Scientist: The target is a bacterial sugar O-acyltransferase of the NeuD sialic acid O-acetyltransferase family, possibly just one domain: MADQPKLLIVGAGGFGRTVAETVLRQGGYELAGFLDDGLAAGDTVFGRPVLGPLDAIDQQALQAECAIVAIGDNQVRADMHARLVGRGLEVVTVIHPDASVAPSASVGDGVVVMGGVVVGTEAQLGNGVIVNAGATVDHHAVVEEFGHVGAGSVLAGGARVGERAWLRAGCVLGYRAEVEPGRILPPGTVLGE

The starting design is a 63-residue minibinder: ASFYVRTPSGLYRFSRRGREVLVRRIAPSADVAPDPAALAPLARRFLELRGEAGLDDATIRFV

Predicted starting complex, target first:
Amino acid sequence: MADQPKLLIVGAGGFGRTVAETVLRQGGYELAGFLDDGLAAGDTVFGRPVLGPLDAIDQQALQAECAIVAIGDNQVRADMHARLVGRGLEVVTVIHPDASVAPSASVGDGVVVMGGVVVGTEAQLGNGVIVNAGATVDHHAVVEEFGHVGAGSVLAGGARVGERAWLRAGCVLGYRAEVEPGRILPPGTVLGE
Amino acid sequence: ASFYVRTPSGLYRFSRRGREVLVRRIAPSADVAPDPAALAPLARRFLELRGEAGLDDATIRFV
Repeated sequence: MADQPKLLIVGAGGFGRTVAETVLRQGGYELAGFLDDGLAAGDTVFGRPVLGPLDAIDQQALQAECAIVAIGDNQVRADMHARLVGRGLEVVTVIHPDASVAPSASVGDGVVVMGGVVVGTEAQLGNGVIVNAGATVDHHAVVEEFGHVGAGSVLAGGARVGERAWLRAGCVLGYRAEVEPGRILPPGTVLGE
Repeated sequence: ASFYVRTPSGLYRFSRRGREVLVRRIAPSADVAPDPAALAPLARRFLELRGEAGLDDATIRFV
């Protein structure tokens, strides 16, 4: 019987539920529960408890060795990631079974890679990056820390998404196109050639 | 930073700690037992592909 580490999921909204299901499909963790500001302690998500609000990270014992932040807002996700590390938890990366991640790709901690994603040769994903369902991060593309590549978006070879930038659904970055840190691209935006 | 390799026996995380390459089985496959002897050369090969030269004699450690 394998001793599975317990995983805390920070965030139980729509994205948090999706991340939880991805963890269950990936395997390898026992879900300890969730932190969320919008649900009451004792509520359940996939049969596991909401343990308290987000600020419980700093205010109570956490009964988990590992954590992942499943909150869409990039700055909030960055703040929670840092707080979990400060509490001594391992912030883990979750990769959907149906994602294709090249062996040569560099992937940070706290990354979420959803189903249908392709991460290409020598691509780089910084800490806390989200590559959402069906997105493509092509060869040598870079997503800086806490960037978010929205569902169905495509980064052509060498494209760069700056720190905490957010490509909404269906964006296309051309070869070596760059998005400034913190920038939010509306759905369907096409940049570069 | 780490890299992740899906094999028949599961999803593995490879990371470097000094002269050690740490190999962790993140998600098991129900049908295939792990083969540590097969994974060590794979770890070295993928680290070399990422330009981390000098790891030919690196210690491979399962964690």

Where does it sit?

Colleague: Mainly along the target's loop residues from E90 to D109, and against its helix residue Q26. The binder's first strand lies along that stretch, two more strands offer arginines to the target's acidic side chains, and a helix covers target P103 to S106. All structures and binding outcomes here are computed, not measured.

Scientist: What does S2A+F46W do to the starting design?

Colleague: Predicted binding is about the same. Binder position 2, in a loop, hydrogen-bonds to target V107 backbone to backbone, which alanine does as well as serine. In the helix, W46 covers target P103 as phenylalanine does and also reaches S104. Binder L11 and P28 pick up packing, but R13 loses its salt bridge to target E90, so the changes may cancel. The starting design remains the working design.

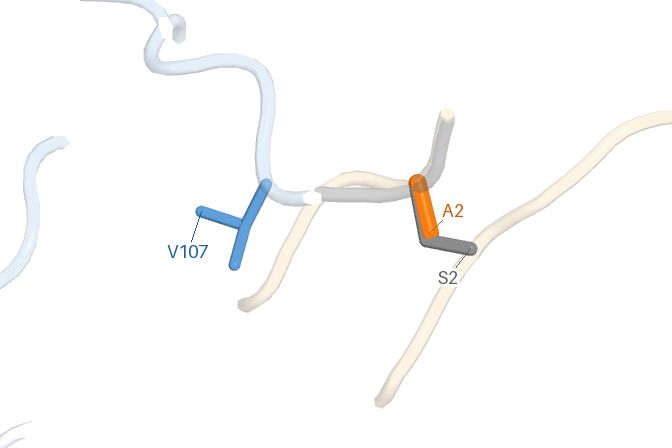
S2A beside target V107, with the old side chain gray, the new one orange and target residues blue. In every panel, a dashed line is a polar contact in that particular model; the description keeps to bonds found in a majority of the models.

Scientist: And P28Y+F46W?

Colleague: That mutant is a poorer predicted binder. Originally, P28 in the binder's third strand only grazes target G28, and F46 rests on target P103. With both enlarged, the model cannot place the binder reliably, so there are no new contacts to explain the loss. The pair is dropped.

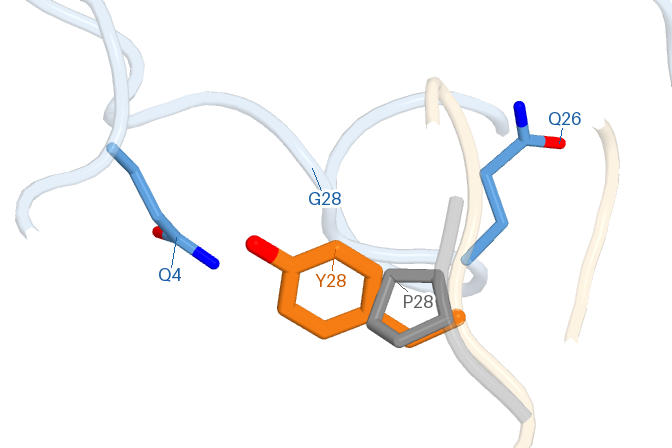
P28Y with target Q4, Q26 and G28.

Scientist: What about S15R+I26V+P28Y+F46W?

Colleague: Predicted binding is stronger, and this becomes the working design. In the second strand, S15 has no steady partner, whereas R15 forms a salt bridge with target D109, taking over from binder R13. Y28 packs against target G27 and G28 and makes a backbone hydrogen bond to target Q26; unlike proline, tyrosine has an amide hydrogen to offer. Binder V26 only brushes the target, like the isoleucine, and W46 stays on target P103. Since P28Y+F46W alone is poorer, the difference comes from adding S15R, I26V or both.

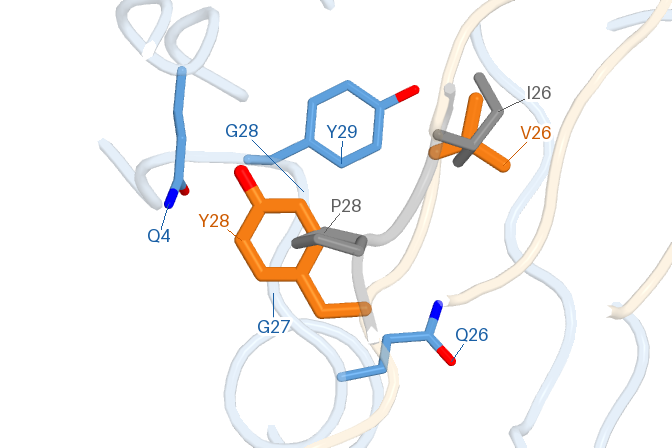
P28Y and I26V with target Q4 and Q26 to Y29.

Scientist: How does S29A+G54D+I60V fare?

Colleague: It is a better predicted binder, and all three substitutions carry forward. Binder positions 29 and 54 are in loops and 60 is in the fourth strand. None touches the target steadily before or after, so their contacts don't explain the gain. An effect on the binder's own fold is possible.

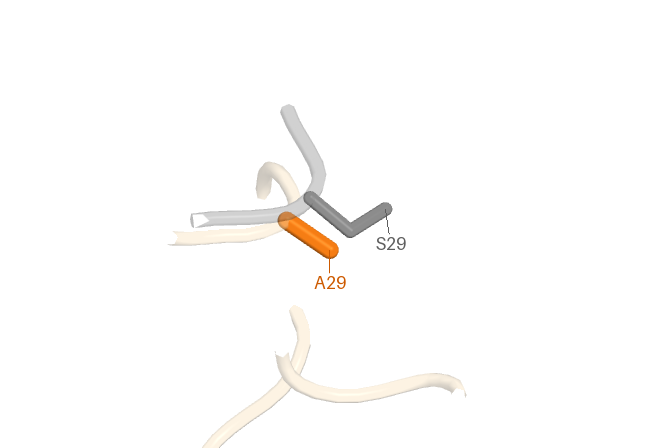
S29A, with no target residue close enough to draw.

Scientist: Suppose we add S2A+R13Y+F62Y.

Colleague: Predicted binding is weaker, so the working design stays. A2 keeps the backbone bond to target V107. Uncharged Y13 cannot replace arginine's salt bridge to target E90, and Y62, in the fourth strand, loses phenylalanine's packing against target M1. Either loss could be responsible, and new packing between binder V26 and target Y29 apparently doesn't compensate.

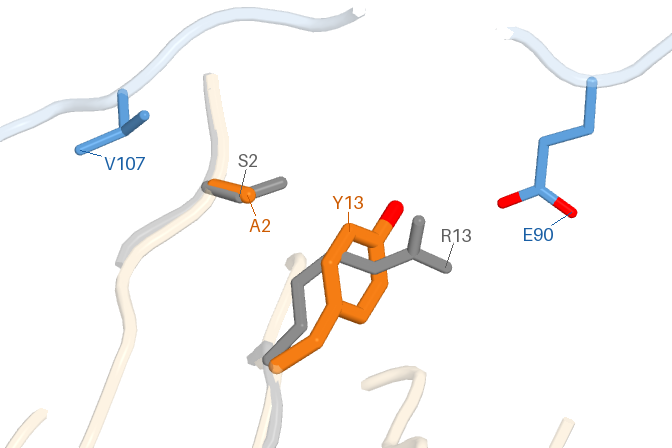
S2A and R13Y with target E90 and V107.

Scientist: What happens with R15E+R24F?

Colleague: The mutant is a much poorer predicted binder and is set aside. In the working design, R15 pairs with target D109, and R24, on the third strand, with target E90. No dependable complex emerges for the mutant. Plausibly glutamate repels D109 while phenylalanine leaves E90 short of a positive partner, though their shares can't be separated.

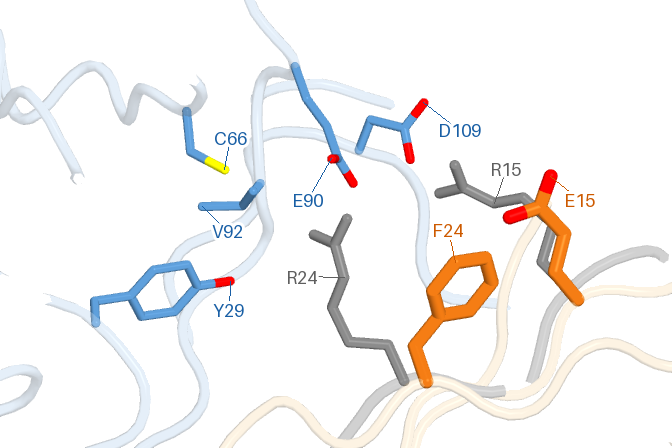
R24F and R15E with target residues including E90, V92 and D109.

Scientist: And Y4M+R6H+Y28Q?

Colleague: Predicted binding is far weaker, so none is kept. In the first strand, Y4 lies across target T93, I95 and V107, while R6 hydrogen-bonds to the backbone of target H96 and packs against P97. Y28 rests on target Q4 and G28. The mutant's placement is uncertain, but I suspect that removing both broad tyrosine rings and shortening the arginine takes away too much support.

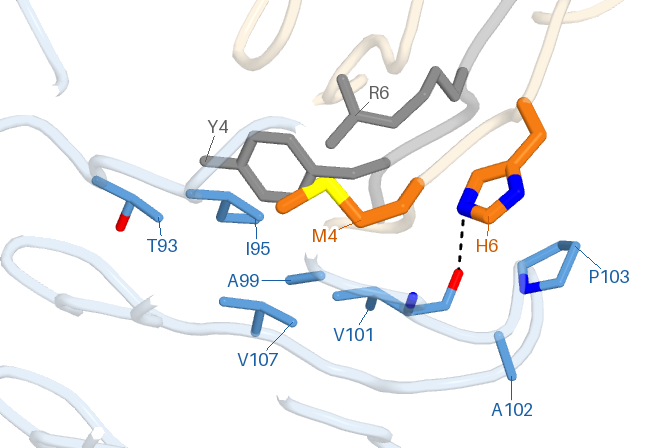
Y4M and R6H with target residues including T93, I95 and V107.

Scientist: What if R6H comes with F3L instead?

Colleague: Again, a much poorer predicted binder, with no trustworthy placement, and it is discarded. Binder F3, also in the first strand, only skims target P103 and A105. That makes R6H the likelier cause, since histidine may not reach the backbone of target H96. But F3 could be supporting the binder's fold, and R6H never appears alone.

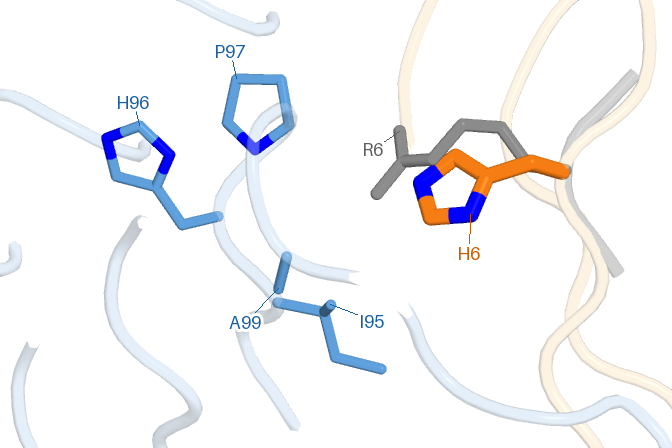
R6H with target I95, H96, P97 and A99.

Scientist: How about A1Y+P34R?

Colleague: Predicted binding is much weaker, and the working design is unchanged. Both are binder loop positions: A1 sits just at the edge of target S106 and V107, and P34 packs against target M1. The model gives no convincing arrangement for the mutant. Tyrosine may crowd the chain's tip, or the loop may need proline's rigidity, but such modest contacts don't settle it.

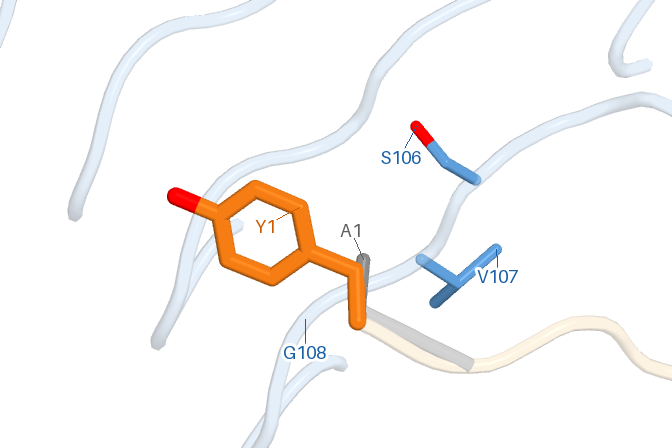
A1Y with target S106, V107 and G108.

Scientist: What does A1R+R24K+R25L give?

Colleague: A far poorer predicted binder, which isn't retained. R1 actually packs against target S106, and K24 preserves the salt bridge to target E90. However, L25 in the third strand loses arginine's packing against target M1, and binder Y28 comes off target Q4. Loosening around the target's N-terminus may contribute. Keeping the charge at position 24 is not enough to protect this combination.

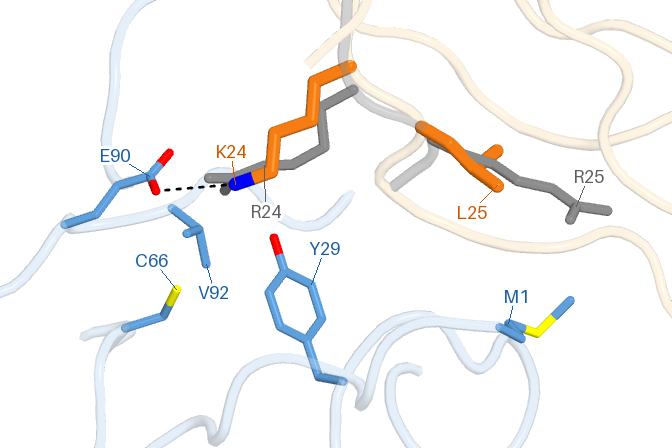
R24K and R25L with target residues including M1, Y29 and E90.

Scientist: And S2Q+Y4H+V26I?

Colleague: Predicted binding is much weaker, with no well-defined complex, so these are left out. Binder S2 bonds through its backbone, which glutamine could in principle do too, and V26 only lightly touches target Q26 to Y29. Y4H is my main suspect, because a smaller, more polar ring should suit target I95 and V107 less well. Restoring isoleucine at 26 could also matter, since that undoes part of an earlier stronger combination.

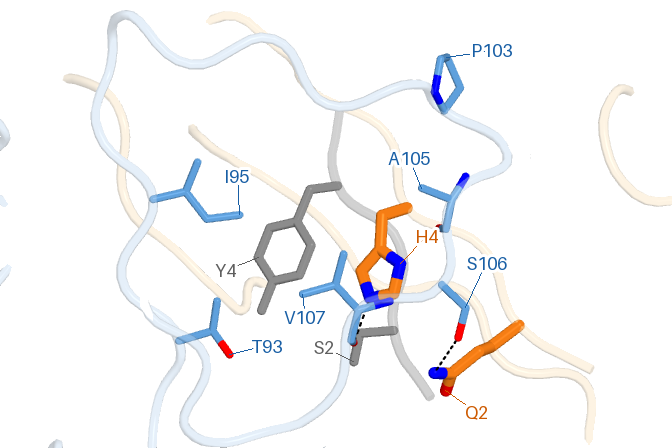
Y4H and S2Q with target residues including T93, I95 and V107.

Scientist: What about R15D+Y28F?

Colleague: It is a much poorer predicted binder and goes no further. Its position on the target is unresolved. Phenylalanine keeps the ring and backbone that Y28 uses against target Q4, G28 and Q26, losing just the hydroxyl. Aspartate, though, puts an acid where R15 pairs with target D109. Together with the R15E mutant, that suggests charge repulsion, without clearing Y28F.

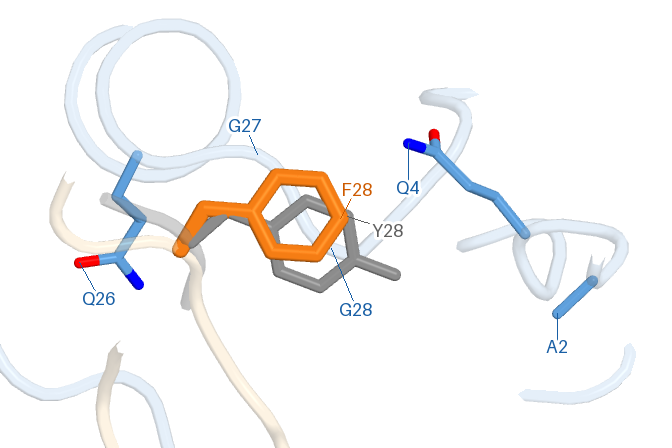
Y28F with target residues including Q4, Q26, G27 and G28.

Scientist: How does R19D+A30G fare?

Colleague: Predicted binding is stronger, making this the working design. Both positions lie in binder loops, without steady target contact in either version, so the interface offers no explanation. Aspartate and glycine often suit turns, and may help the loops adopt their shape.

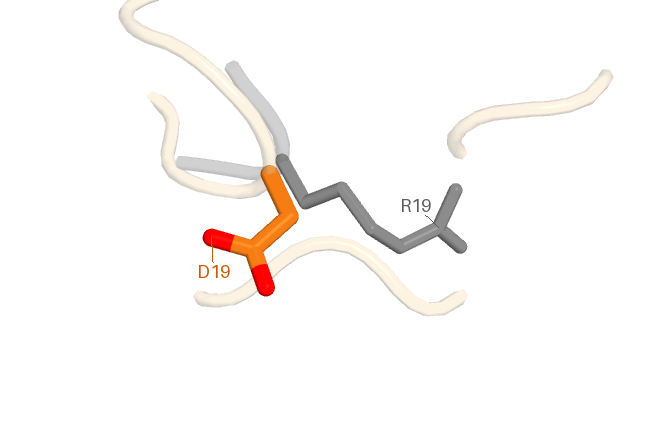
R19D, with no target residue near enough to show.

Scientist: And S2A+A58L?

Colleague: This is a better predicted binder, and both substitutions join the working design. A2 holds the same backbone bond to target V107 as serine. Binder loop position 58 has no steady target contact as alanine or leucine. S2A also appears in unchanged and poorer mutants, so leucine may be helping within the binder, but nothing isolates it.

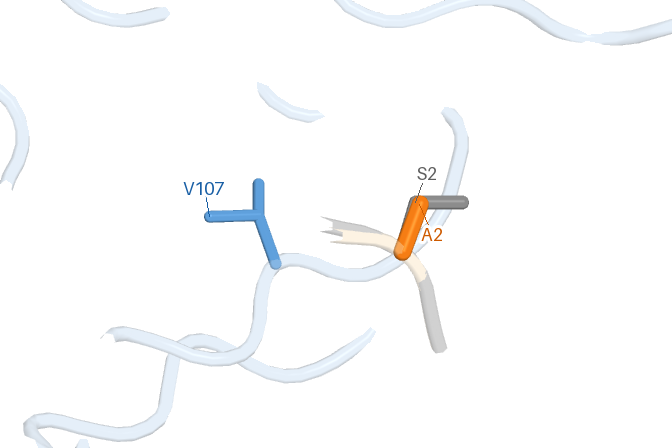
S2A next to target V107.

Scientist: What happens with A1T+Y4L+L39F?

Colleague: Predicted binding is far weaker, and the mutant is not adopted. The model cannot settle on how it docks. Binder A1 hardly meets the target, and L39, in the helix, has no steady contact, while Y4 spans target T93, I95 and V107. Leucine is hydrophobic but may not cover that patch as tyrosine does. This fits the methionine and histidine mutants, although each carries other substitutions.

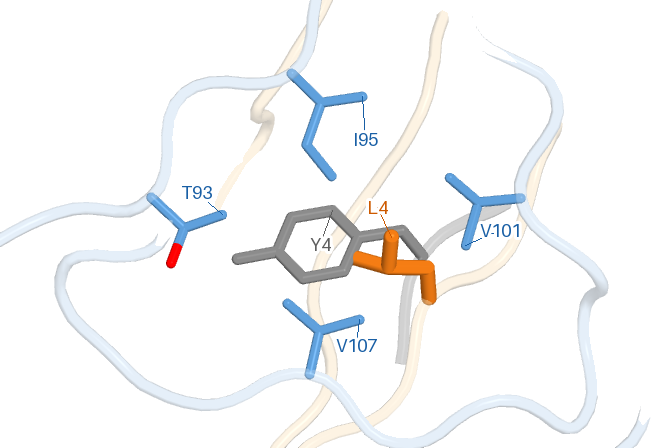
Y4L with target T93, I95, V101 and V107.

Scientist: And L11W+R24A+R50E?

Colleague: A much poorer predicted binder, so the working design stands. Beforehand, L11 in the second strand packs against target I95, and R24 pairs with target E90. From the helix, R50 hydrogen-bonds to the backbone of target P103, S104 and A105, and to S106. The mutant has no reliable placement. Tryptophan may be too bulky, alanine cannot form a salt bridge, and glutamate cannot donate hydrogen bonds to backbone carbonyls; any of these could contribute.

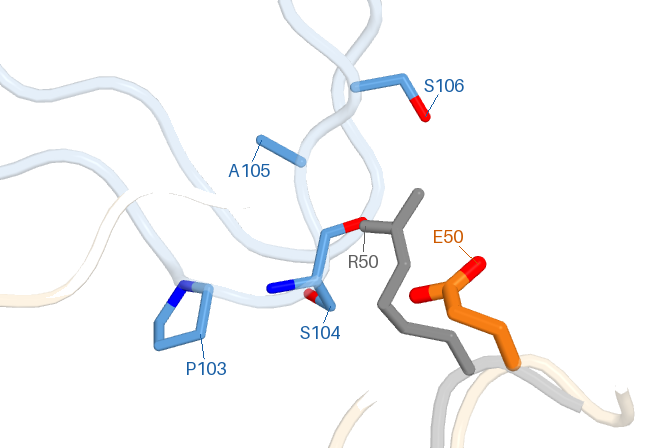
R50E, laid onto the earlier design's pose, with target P103 to S106.

Scientist: Which design comes out best overall?

Colleague: The working design reached with S2A+A58L, which also carries S15R+I26V+P28Y+F46W, S29A+G54D+I60V and R19D+A30G. It is a far better predicted binder than the start, with a confidently modelled interface. Its sequence is: AAFYVRTPSGLYRFRRRGDEVLVRRVAYAGDVAPDPAALAPLARRWLELRGEADLDDLTVRFV

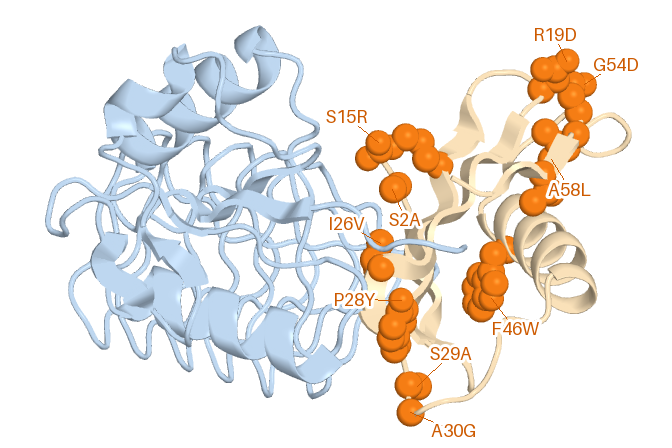
The whole final complex, target pale blue and binder pale orange, with side chains that differ from the start as orange spheres.

Scientist: So what does this target want from a binder?

Colleague: The predictions favor tyrosine at binder position 4 over target T93, I95 and V107, with leucine at 11 against I95, and V5 and an aromatic residue at 46 against P103. They favor arginines in two roles: R13, R15 and R24 pair with target E90 and D109, while R6 and R50 hydrogen-bond to the backbone at target H96 and P103 to A105.

Around the edges, a small residue at binder position 2 bonds through its backbone to target V107, Y28 meets target Q4 and Q26, and F62 covers target M1. Positions away from the interface are also worth varying, since several predicted gains involve them.

The predictions argue against acids at 15 or 50, giving up the other interface arginines, replacing the tyrosine at 4, and enlarging residue 1. Each warning comes from combined substitutions, so it is an inference about the individual position.